The target is the bifunctional (p)ppGpp synthase/hydrolase RelA.

Target sequence: MKNLIRAIAFAAKKHRNQRRKDHEASPYINHPIALADLLANEASVEDERVLMAAVLHDTVEDTETTGQELAREFGKEVADIVLEVTDDKSLGKAERKRLQIEHAPHISRRAKLVKLADKICNLRDVAASPPAGWDLARRQGYFDWAKAVVDGLRGVHPGLEHIFDEAYKSRPTTD

Starting binder: QPAPPEFTDVYDILEYLADYFERNGDPSRRDVIRYLIYWLRNAIRRGDPSLARVIRLILRIVRQ

Modelled complex:
Amino acid sequence: MKNLIRAIAFAAKKHRNQRRKDHEASPYINHPIALADLLANEASVEDERVLMAAVLHDTVEDTETTGQELAREFGKEVADIVLEVTDDKSLGKAERKRLQIEHAPHISRRAKLVKLADKICNLRDVAASPPAGWDLARRQGYFDWAKAVVDGLRGVHPGLEHIFDEAYKSRPTTD
Amino acid sequence: QPAPPEFTDVYDILEYLADYFERNGDPSRRDVIRYLIYWLRNAIRRGDPSLARVIRLILRIVRQ
């Protein structure tokens, strides 16, 4: 509990000026906390390293946080999981999306759990509160891409895979 | 036990909790839940649904 609360506080500080793309522009920390909540309470994942990595999963990608800082603060195991799920932002968006599909089968078991939780939470968010300016085709494309990534994660956790399949049923077919 | 400080910002609540765990090592789960419930009631009373949502998520993690 102590280490997880400390990780949440760290992530909240790093994301302090970041907002979700929902219509309320809610605090970004809601997303990392939702991943940890899904993993712990819906999927019964007890591995604290996975829960901490889920909370920290966007700190390197979206903030000034480095893998070395995470290793110093939370240990190398947690830092390595976060790095496995961090995109290379020097690449264009299309290439980053393609690489997520390509790399999905080859990342560690713990990283697969974090990435699966991220896709579930993002599908739920897009279904409940689509980003501004996203038309039907873009929302459908996001669901299709998320499924392609998750197909590479299959075999890791049947419970999370089922939760993803339920979330995927919200794929829009009309405006 | 003393009442927790009043906060209106989720980041201040989280910083307080992190400092509380640092100072006390292994605080009782009951005390942490009591603080979170206190802040949740205040968020609801003030009409701050975004703050209330975050506190509820943290409560679910803490309660297991």

All structures and outcomes here come from computational predictions of the interface, and none is measured.

## Mutant 1

Leu14Thr + Phe21Lys + Arg60Leu changes both main binding helices. The binder's Leu14 rests on the target's Ile8 and Ala9, and Phe21 covers Met1, Lys2 and Ile5. Arg60 forms a salt bridge with the target's Asp37 and a backbone hydrogen bond to Asn41.

The combination is predicted to weaken binding, so the starting design remains the running best. Thr14 keeps the leucine's partners, but Lys21 gives up the hydrophobic contacts and brings a positive charge near the target's Lys2. Leu60 loses both polar links. Either change could explain the loss.

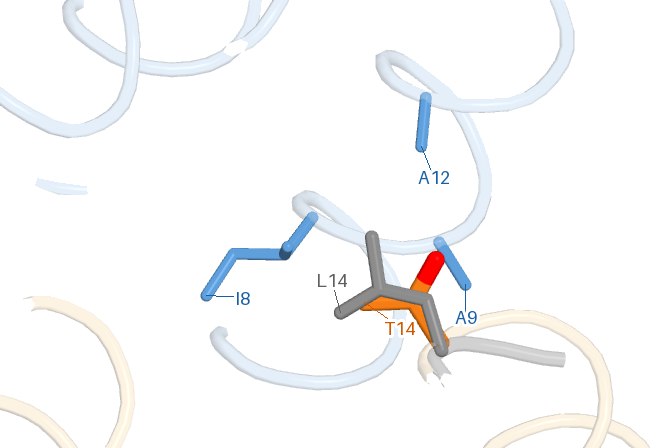
Leu14Thr beside the target's Ile8, Ala9 and Ala12, with the old side chain gray, the new one orange and target residues blue. These views use one predicted model apiece and draw its polar contacts as dashes; the description keeps to bonds found in a majority of the models.

## Mutant 2

In Asp12Lys + Leu57Phe, the aspartate of helix 1 only grazes the target's Arg16, while the leucine of helix 3 lies against Ile33 and Asp37.

A large predicted loss follows, and the mutant cannot be placed reliably on the target. Lysine may be repelled by Arg16, or phenylalanine may crowd the target's helix, but both are guesses.

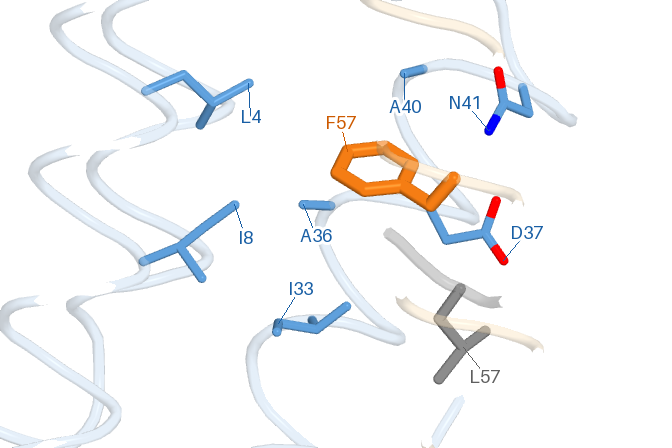
Leu57Phe near the target's Ile33, Ala36 and Asp37.

## Mutant 3

Arg60Lys + Val62Phe + Gln64Ser alters the binder's C-terminal end. Arg60 engages the target's Asp37 and Asn41, Val62 touches Met1, and Gln64 brushes Asn41.

This mutant is predicted to bind far worse, and its binding mode is uncertain. The added bulk at position 62 is a possible cause, though there are no dependable contacts to check it against.

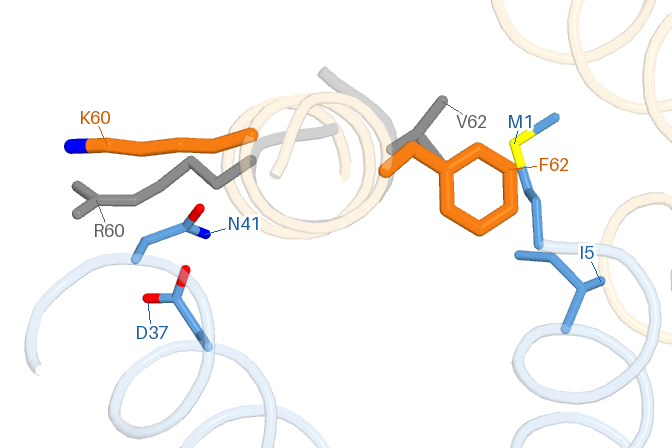
Arg60Lys and Val62Phe laid onto the earlier design's pose, with the target's Met1, Ile5, Asp37 and Asn41.

## Mutant 4

Glu15Leu + Arg53Ile + Ile61Met replaces two peripheral residues and one closely engaged one. Glu15 and Arg53 skim the target's Arg16 and Asn30, respectively, while Ile61 sits against Ala36 and Asp37.

Predicted binding is much weaker, with no trustworthy model of the complex. Methionine may fit less well than the compact, branched isoleucine, but the swaps cannot be separated.

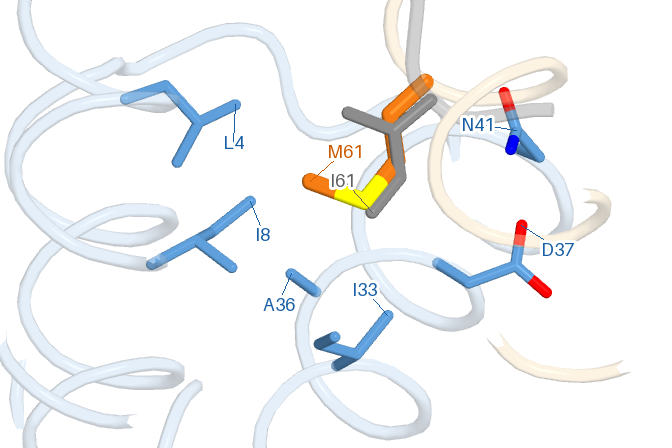
Ile61Met among the target's Leu4, Ile33, Ala36 and Asp37.

## Mutant 5

Phe21Leu changes the helix 1 ring that covers the target's Met1, Lys2 and Ile5.

The swap is predicted to strengthen binding greatly and becomes the running best. Leu21 keeps Lys2 and Ile5 but releases Met1, and the binder's Gln64 now reaches the target's Ala40. A smaller side chain that stays hydrophobic probably lets the binder seat more comfortably, without the charge that lysine brought here.

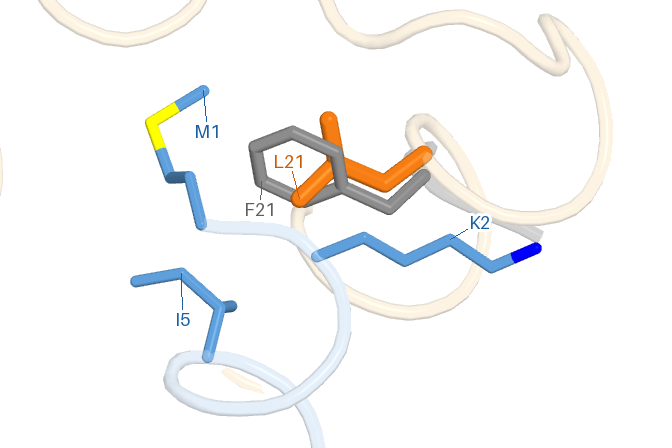
Phe21Leu beside the target's Met1, Lys2 and Ile5.

## Mutant 6

Leu57Thr + Gln64Ala shortens two side chains. In the running best, Leu57 touches the target's Ile33, and the terminal Gln64 touches Ala40.

The pair gives a predicted gain and is carried forward. Thr57 meets both Ile33 and Asp37, Ala64 keeps Ala40, and the binder's Ile61 takes over from Ile58 against Ile33. Less bulk may let helix 3 settle better, which would fit the loss in the Leu57Phe mutant, although neither swap is tested alone.

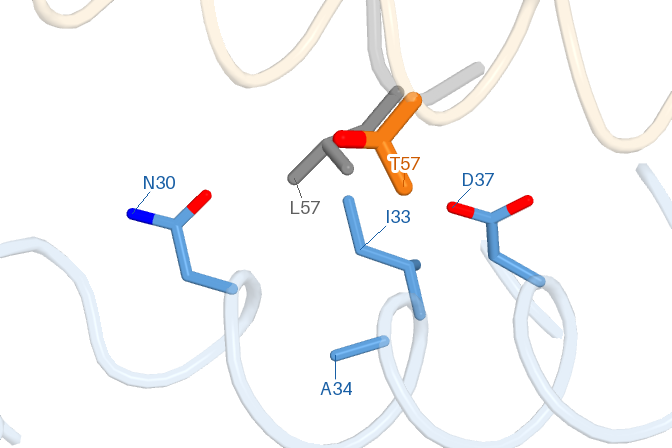
Leu57Thr near the target's Asn30, Ile33, Ala34 and Asp37.

## Mutant 7

Tyr11Met removes a helix 1 ring that lies against the target's Ala12 and Arg16.

Predicted binding is about the same, and tyrosine stays. Met11 holds Ala12 and trades Arg16 for Lys13. The long stems of both basic residues offer nonpolar surface, which may make the exchange an even one.

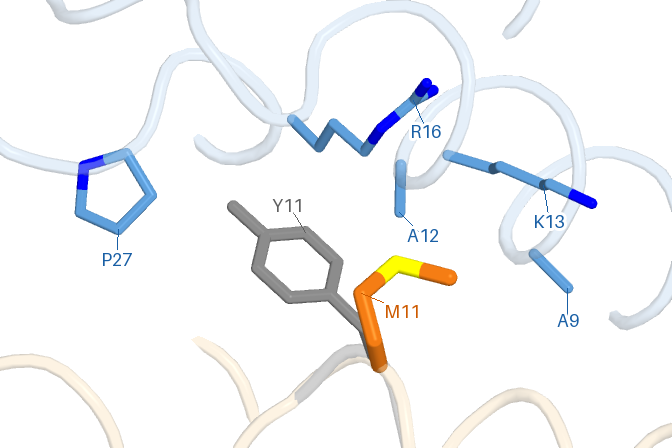
Tyr11Met with the target's Ala12, Lys13 and Arg16.

## Mutant 8

Leu14Phe + Arg60Lys changes the leucine on the target's Ile8 and Ala9 and the arginine linked to Asp37 and Asn41.

The mutant is predicted to bind worse. Phe14 keeps the same partners, but Lys60 merely touches Asn41 and makes no salt bridge. Helix 1 gains contacts while the binder's Ile61 loses Leu4 and Ile33, and Ala64 leaves Ala40. The rigid ring may tilt the binder and lift helix 3.

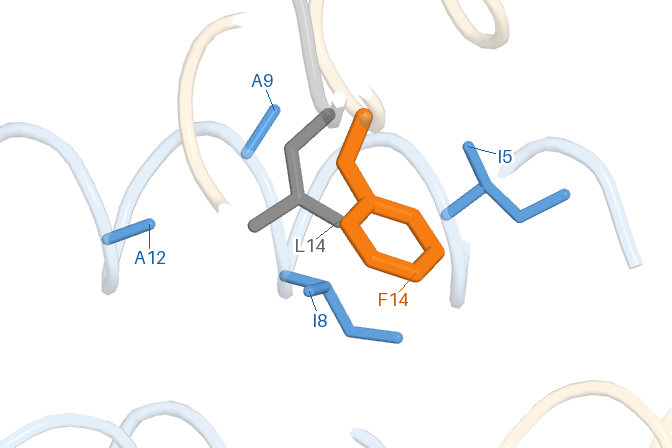
Leu14Phe beside the target's Ile5, Ile8, Ala9 and Ala12.

## Mutant 9

Arg29Asn shortens a helix 2 residue that touches the target's Met1.

The prediction shows no real change, so arginine is retained. Asn29 still reaches Met1, while the binder's Val32 loses it and Glu22 gains a salt bridge with the target's Lys2. This contact seems not to need a positive charge.

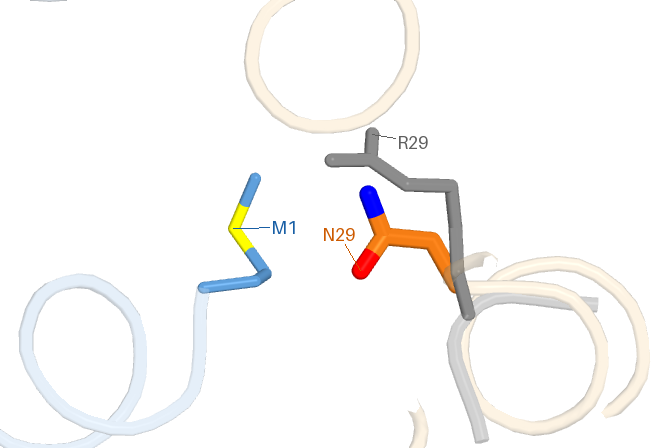
Arg29Asn next to the target's Met1.

## Mutant 10

Tyr11Val + Leu14Val + Ile61Ser shrinks three side chains. Tyr11 contacts the target's Ala12 and Arg16, and Leu14 contacts Ile8 and Ala9. Ile61 now nestles among Leu4, Ile33, Ala36 and Asp37.

The result is a large predicted loss. Both valines keep their predecessors' partners, but Ser61 only skims Asp37 and Asn41. The binder's Arg60 also loses its hydrogen bond to Asn41, and Ala64 leaves Ala40. A small polar serine probably leaves the hydrophobic hollow unfilled, though the shorter valines may contribute.

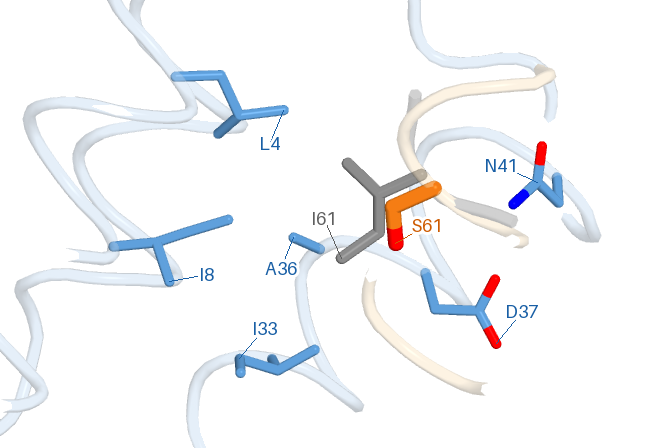
Ile61Ser among the target's Leu4, Ile33, Ala36 and Asp37.

## Mutant 11

In Gln1Leu + Leu14Met + Ser50Asp, the binder's Gln1 has no lasting target contact, Leu14 rests on Ile8 and Ala9, and Ser50 grazes Pro27.

Together the swaps are predicted to strengthen binding, making this the running best. Met14 adds the target's Ile5 to its partners, Asp50 leans on Pro27, and Leu1 stays free. Salt bridges form from the binder's Asp12 and Glu22 to the target's Arg16 and Lys2, respectively. Flexible methionine may follow this surface better than threonine, valine or phenylalanine, but its share of the gain is unknown.

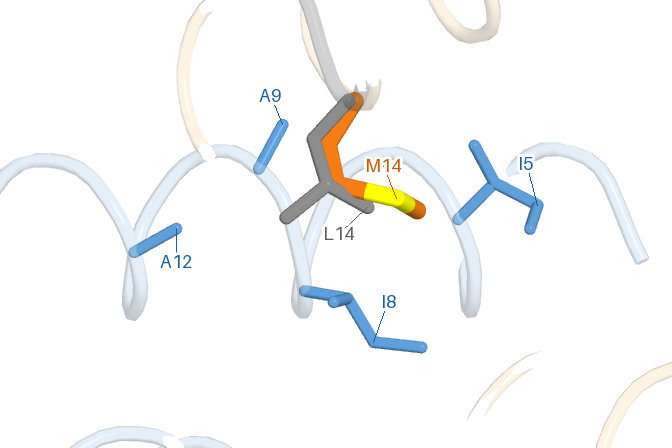
Leu14Met against the target's Ile5, Ile8, Ala9 and Ala12.

## Mutant 12

Val10Ile slightly enlarges a helix 1 residue at the fringe of the target's Ala12 and Ile29.

Predicted binding holds level, and the swap is not kept. Ile10 is just as marginal, so the extra carbon apparently finds little to cover.

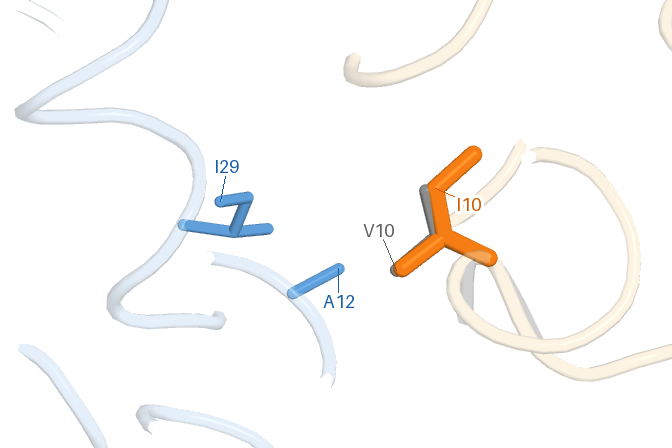
Val10Ile near the target's Ala12 and Ile29.

## Mutant 13

Arg29Lys + Ile37Arg + Val54Gln spans helices 2 and 3. The binder's Arg29 touches the target's Met1, Ile37 has no regular partner, and Val54 lies on the target's Ile29 and Ile33.

There is no clear predicted gain or loss, and the running best stands. Lys29 keeps Met1, and Arg37 stays unengaged. Gln54 exchanges its hydrophobic contacts for a hydrogen bond to the target's Asn30, while the binder's Asp50 and Arg53 let go of Pro27 and Asn30. The new bond may offset those losses.

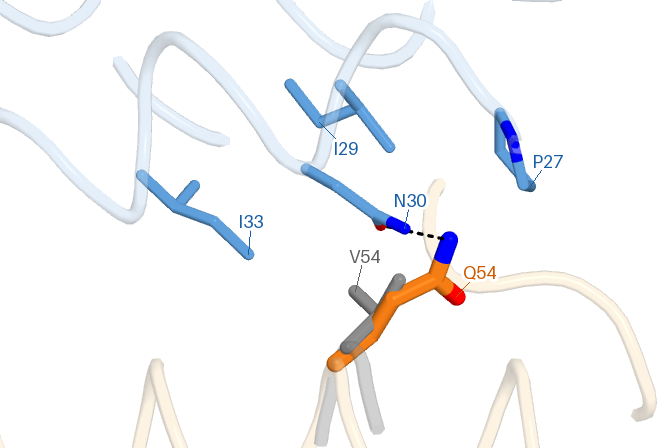
Val54Gln with the target's Pro27, Ile29, Asn30 and Ile33.

## Mutant 14

Glu22Asn + Ile61Tyr changes the glutamate paired with the target's Lys2 and the isoleucine set among Leu4, Ile33, Ala36 and Asp37.

The mutant is predicted to bind much worse. Asn22 still hydrogen-bonds to Lys2. Tyr61 keeps only Leu4 of its old partners and reaches toward the target's Leu51, while the binder's Arg53, Val54 and Arg60 each lose contact area. The ring is probably too large for the hollow and disturbs helix 3, though the lost salt bridge may also matter.

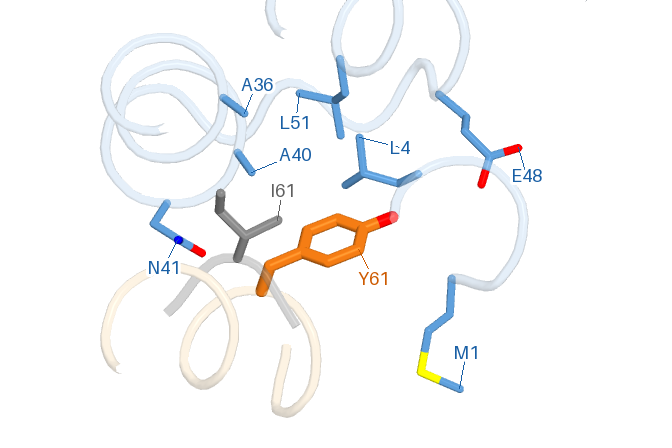
Ile61Tyr near the target's Leu4, Ala36, Ala40 and Leu51.

## Mutant 15

Arg34Glu reverses a charge on helix 2, at a position with no consistent target contact.

The predicted effect is negligible, and arginine stays. Glu34 also remains clear of the target. A salt bridge appears between the binder's Asp50 and the target's Arg19 without any evident benefit.

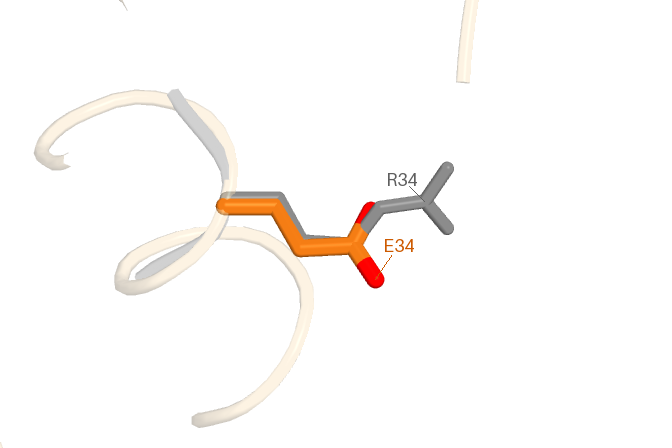
Arg34Glu, with no target residue close enough to draw.

## Mutant 16

Arg29Lys + Val54Gln revisits the binder's contacts with the target's Met1 and with Ile29 and Ile33, this time leaving binder Ile37 in place.

Predicted binding again matches the running best, which is retained. The contacts shift as in mutant 13, including the hydrogen bond from Gln54 to the target's Asn30. This suggests that Ile37Arg has little effect there.

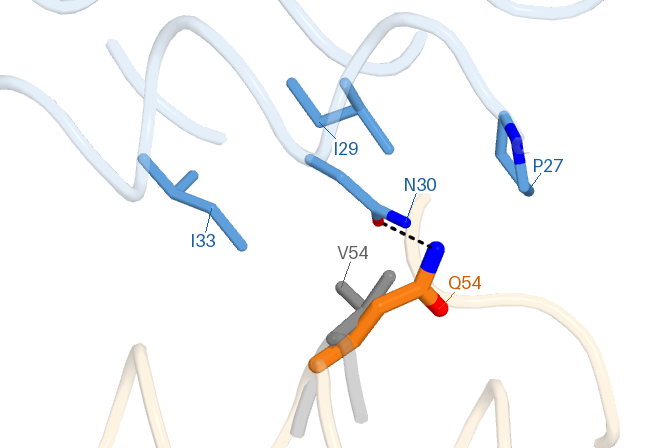
Val54Gln beside the target's Pro27, Ile29, Asn30 and Ile33.

## Mutant 17

Leu17Ile moves the branch point of a helix 1 side chain that just brushes the target's Ile5.

The mutant is predicted to bind about equally well and is not adopted. Ile17 meets Ile5 more fully and the binder's Ile58 gains Ile8, but Ile61 loses Leu4. The packing seems to be redistributed with no net benefit.

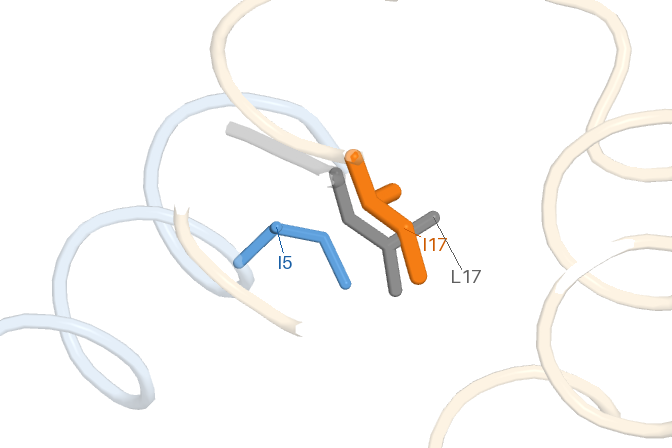
Leu17Ile next to the target's Ile5.

## Mutant 18

Arg60Lys, on its own, changes the residue that pairs with the target's Asp37 and makes a backbone hydrogen bond to Asn41.

Predicted binding is essentially unchanged, so arginine remains. Lys60 preserves both links, and the binder's Asp50 pairs with the target's Arg19. Either positive side chain appears to serve. That points toward the accompanying swaps as the cause of the losses in mutants 3 and 8, although those start from earlier designs.

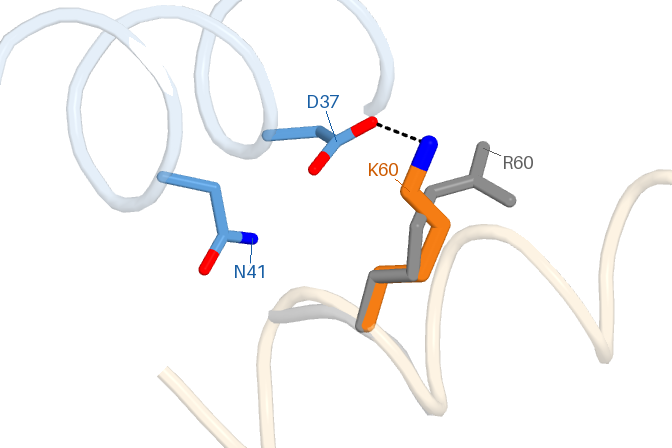
Arg60Lys with the target's Asp37 and Asn41.

## The final design

Mutant 11 is the overall best and is predicted to bind far better than the start, with a confidently modelled interface. It carries Gln1Leu + Leu14Met + Phe21Leu + Ser50Asp + Leu57Thr + Gln64Ala.

Final binder: LPAPPEFTDVYDIMEYLADYLERNGDPSRRDVIRYLIYWLRNAIRRGDPDLARVIRTILRIVRA

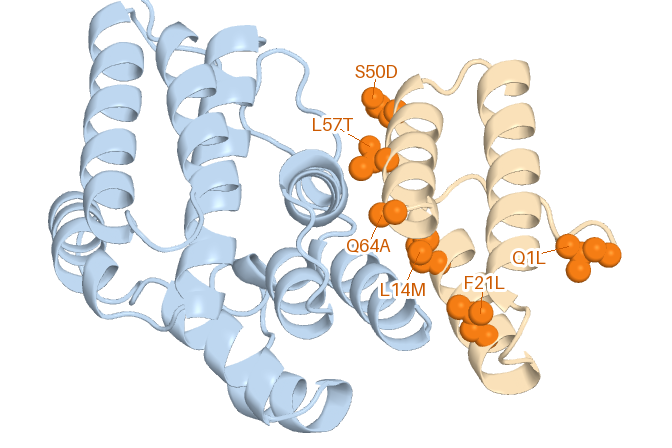
The whole final complex, with the target pale blue, the binder pale orange and side chains that differ from the start as orange spheres.

## What RelA wants from a binder

The predictions favor medium-sized, nonaromatic side chains at the center of the interface. On binder helix 1, that means leucine at 21 against the target's Lys2 and Ile5, the only gain traced to a single swap, and methionine at 14 across Ile5, Ile8 and Ala9. On helix 3, they favor isoleucine at 61 among the target's Leu4, Ile33, Ala36 and Asp37, with threonine at 57 and alanine at 64.

Around this core, the models pair arginine or lysine at binder position 60 with the target's Asp37, and acidic residues at 9, 12 and 22 with its Arg16 and Lys2. Binder positions 10, 11, 17, 29, 34, 37 and 54 leave some room for variation.

The changes to avoid are new aromatic rings at 14, 57, 61 or 62, small residues at 14 or 61, and positive charges facing the target's Lys2 or Arg16. Each occurs in a mutant predicted to bind worse, but always alongside other swaps, so its individual cost is uncertain.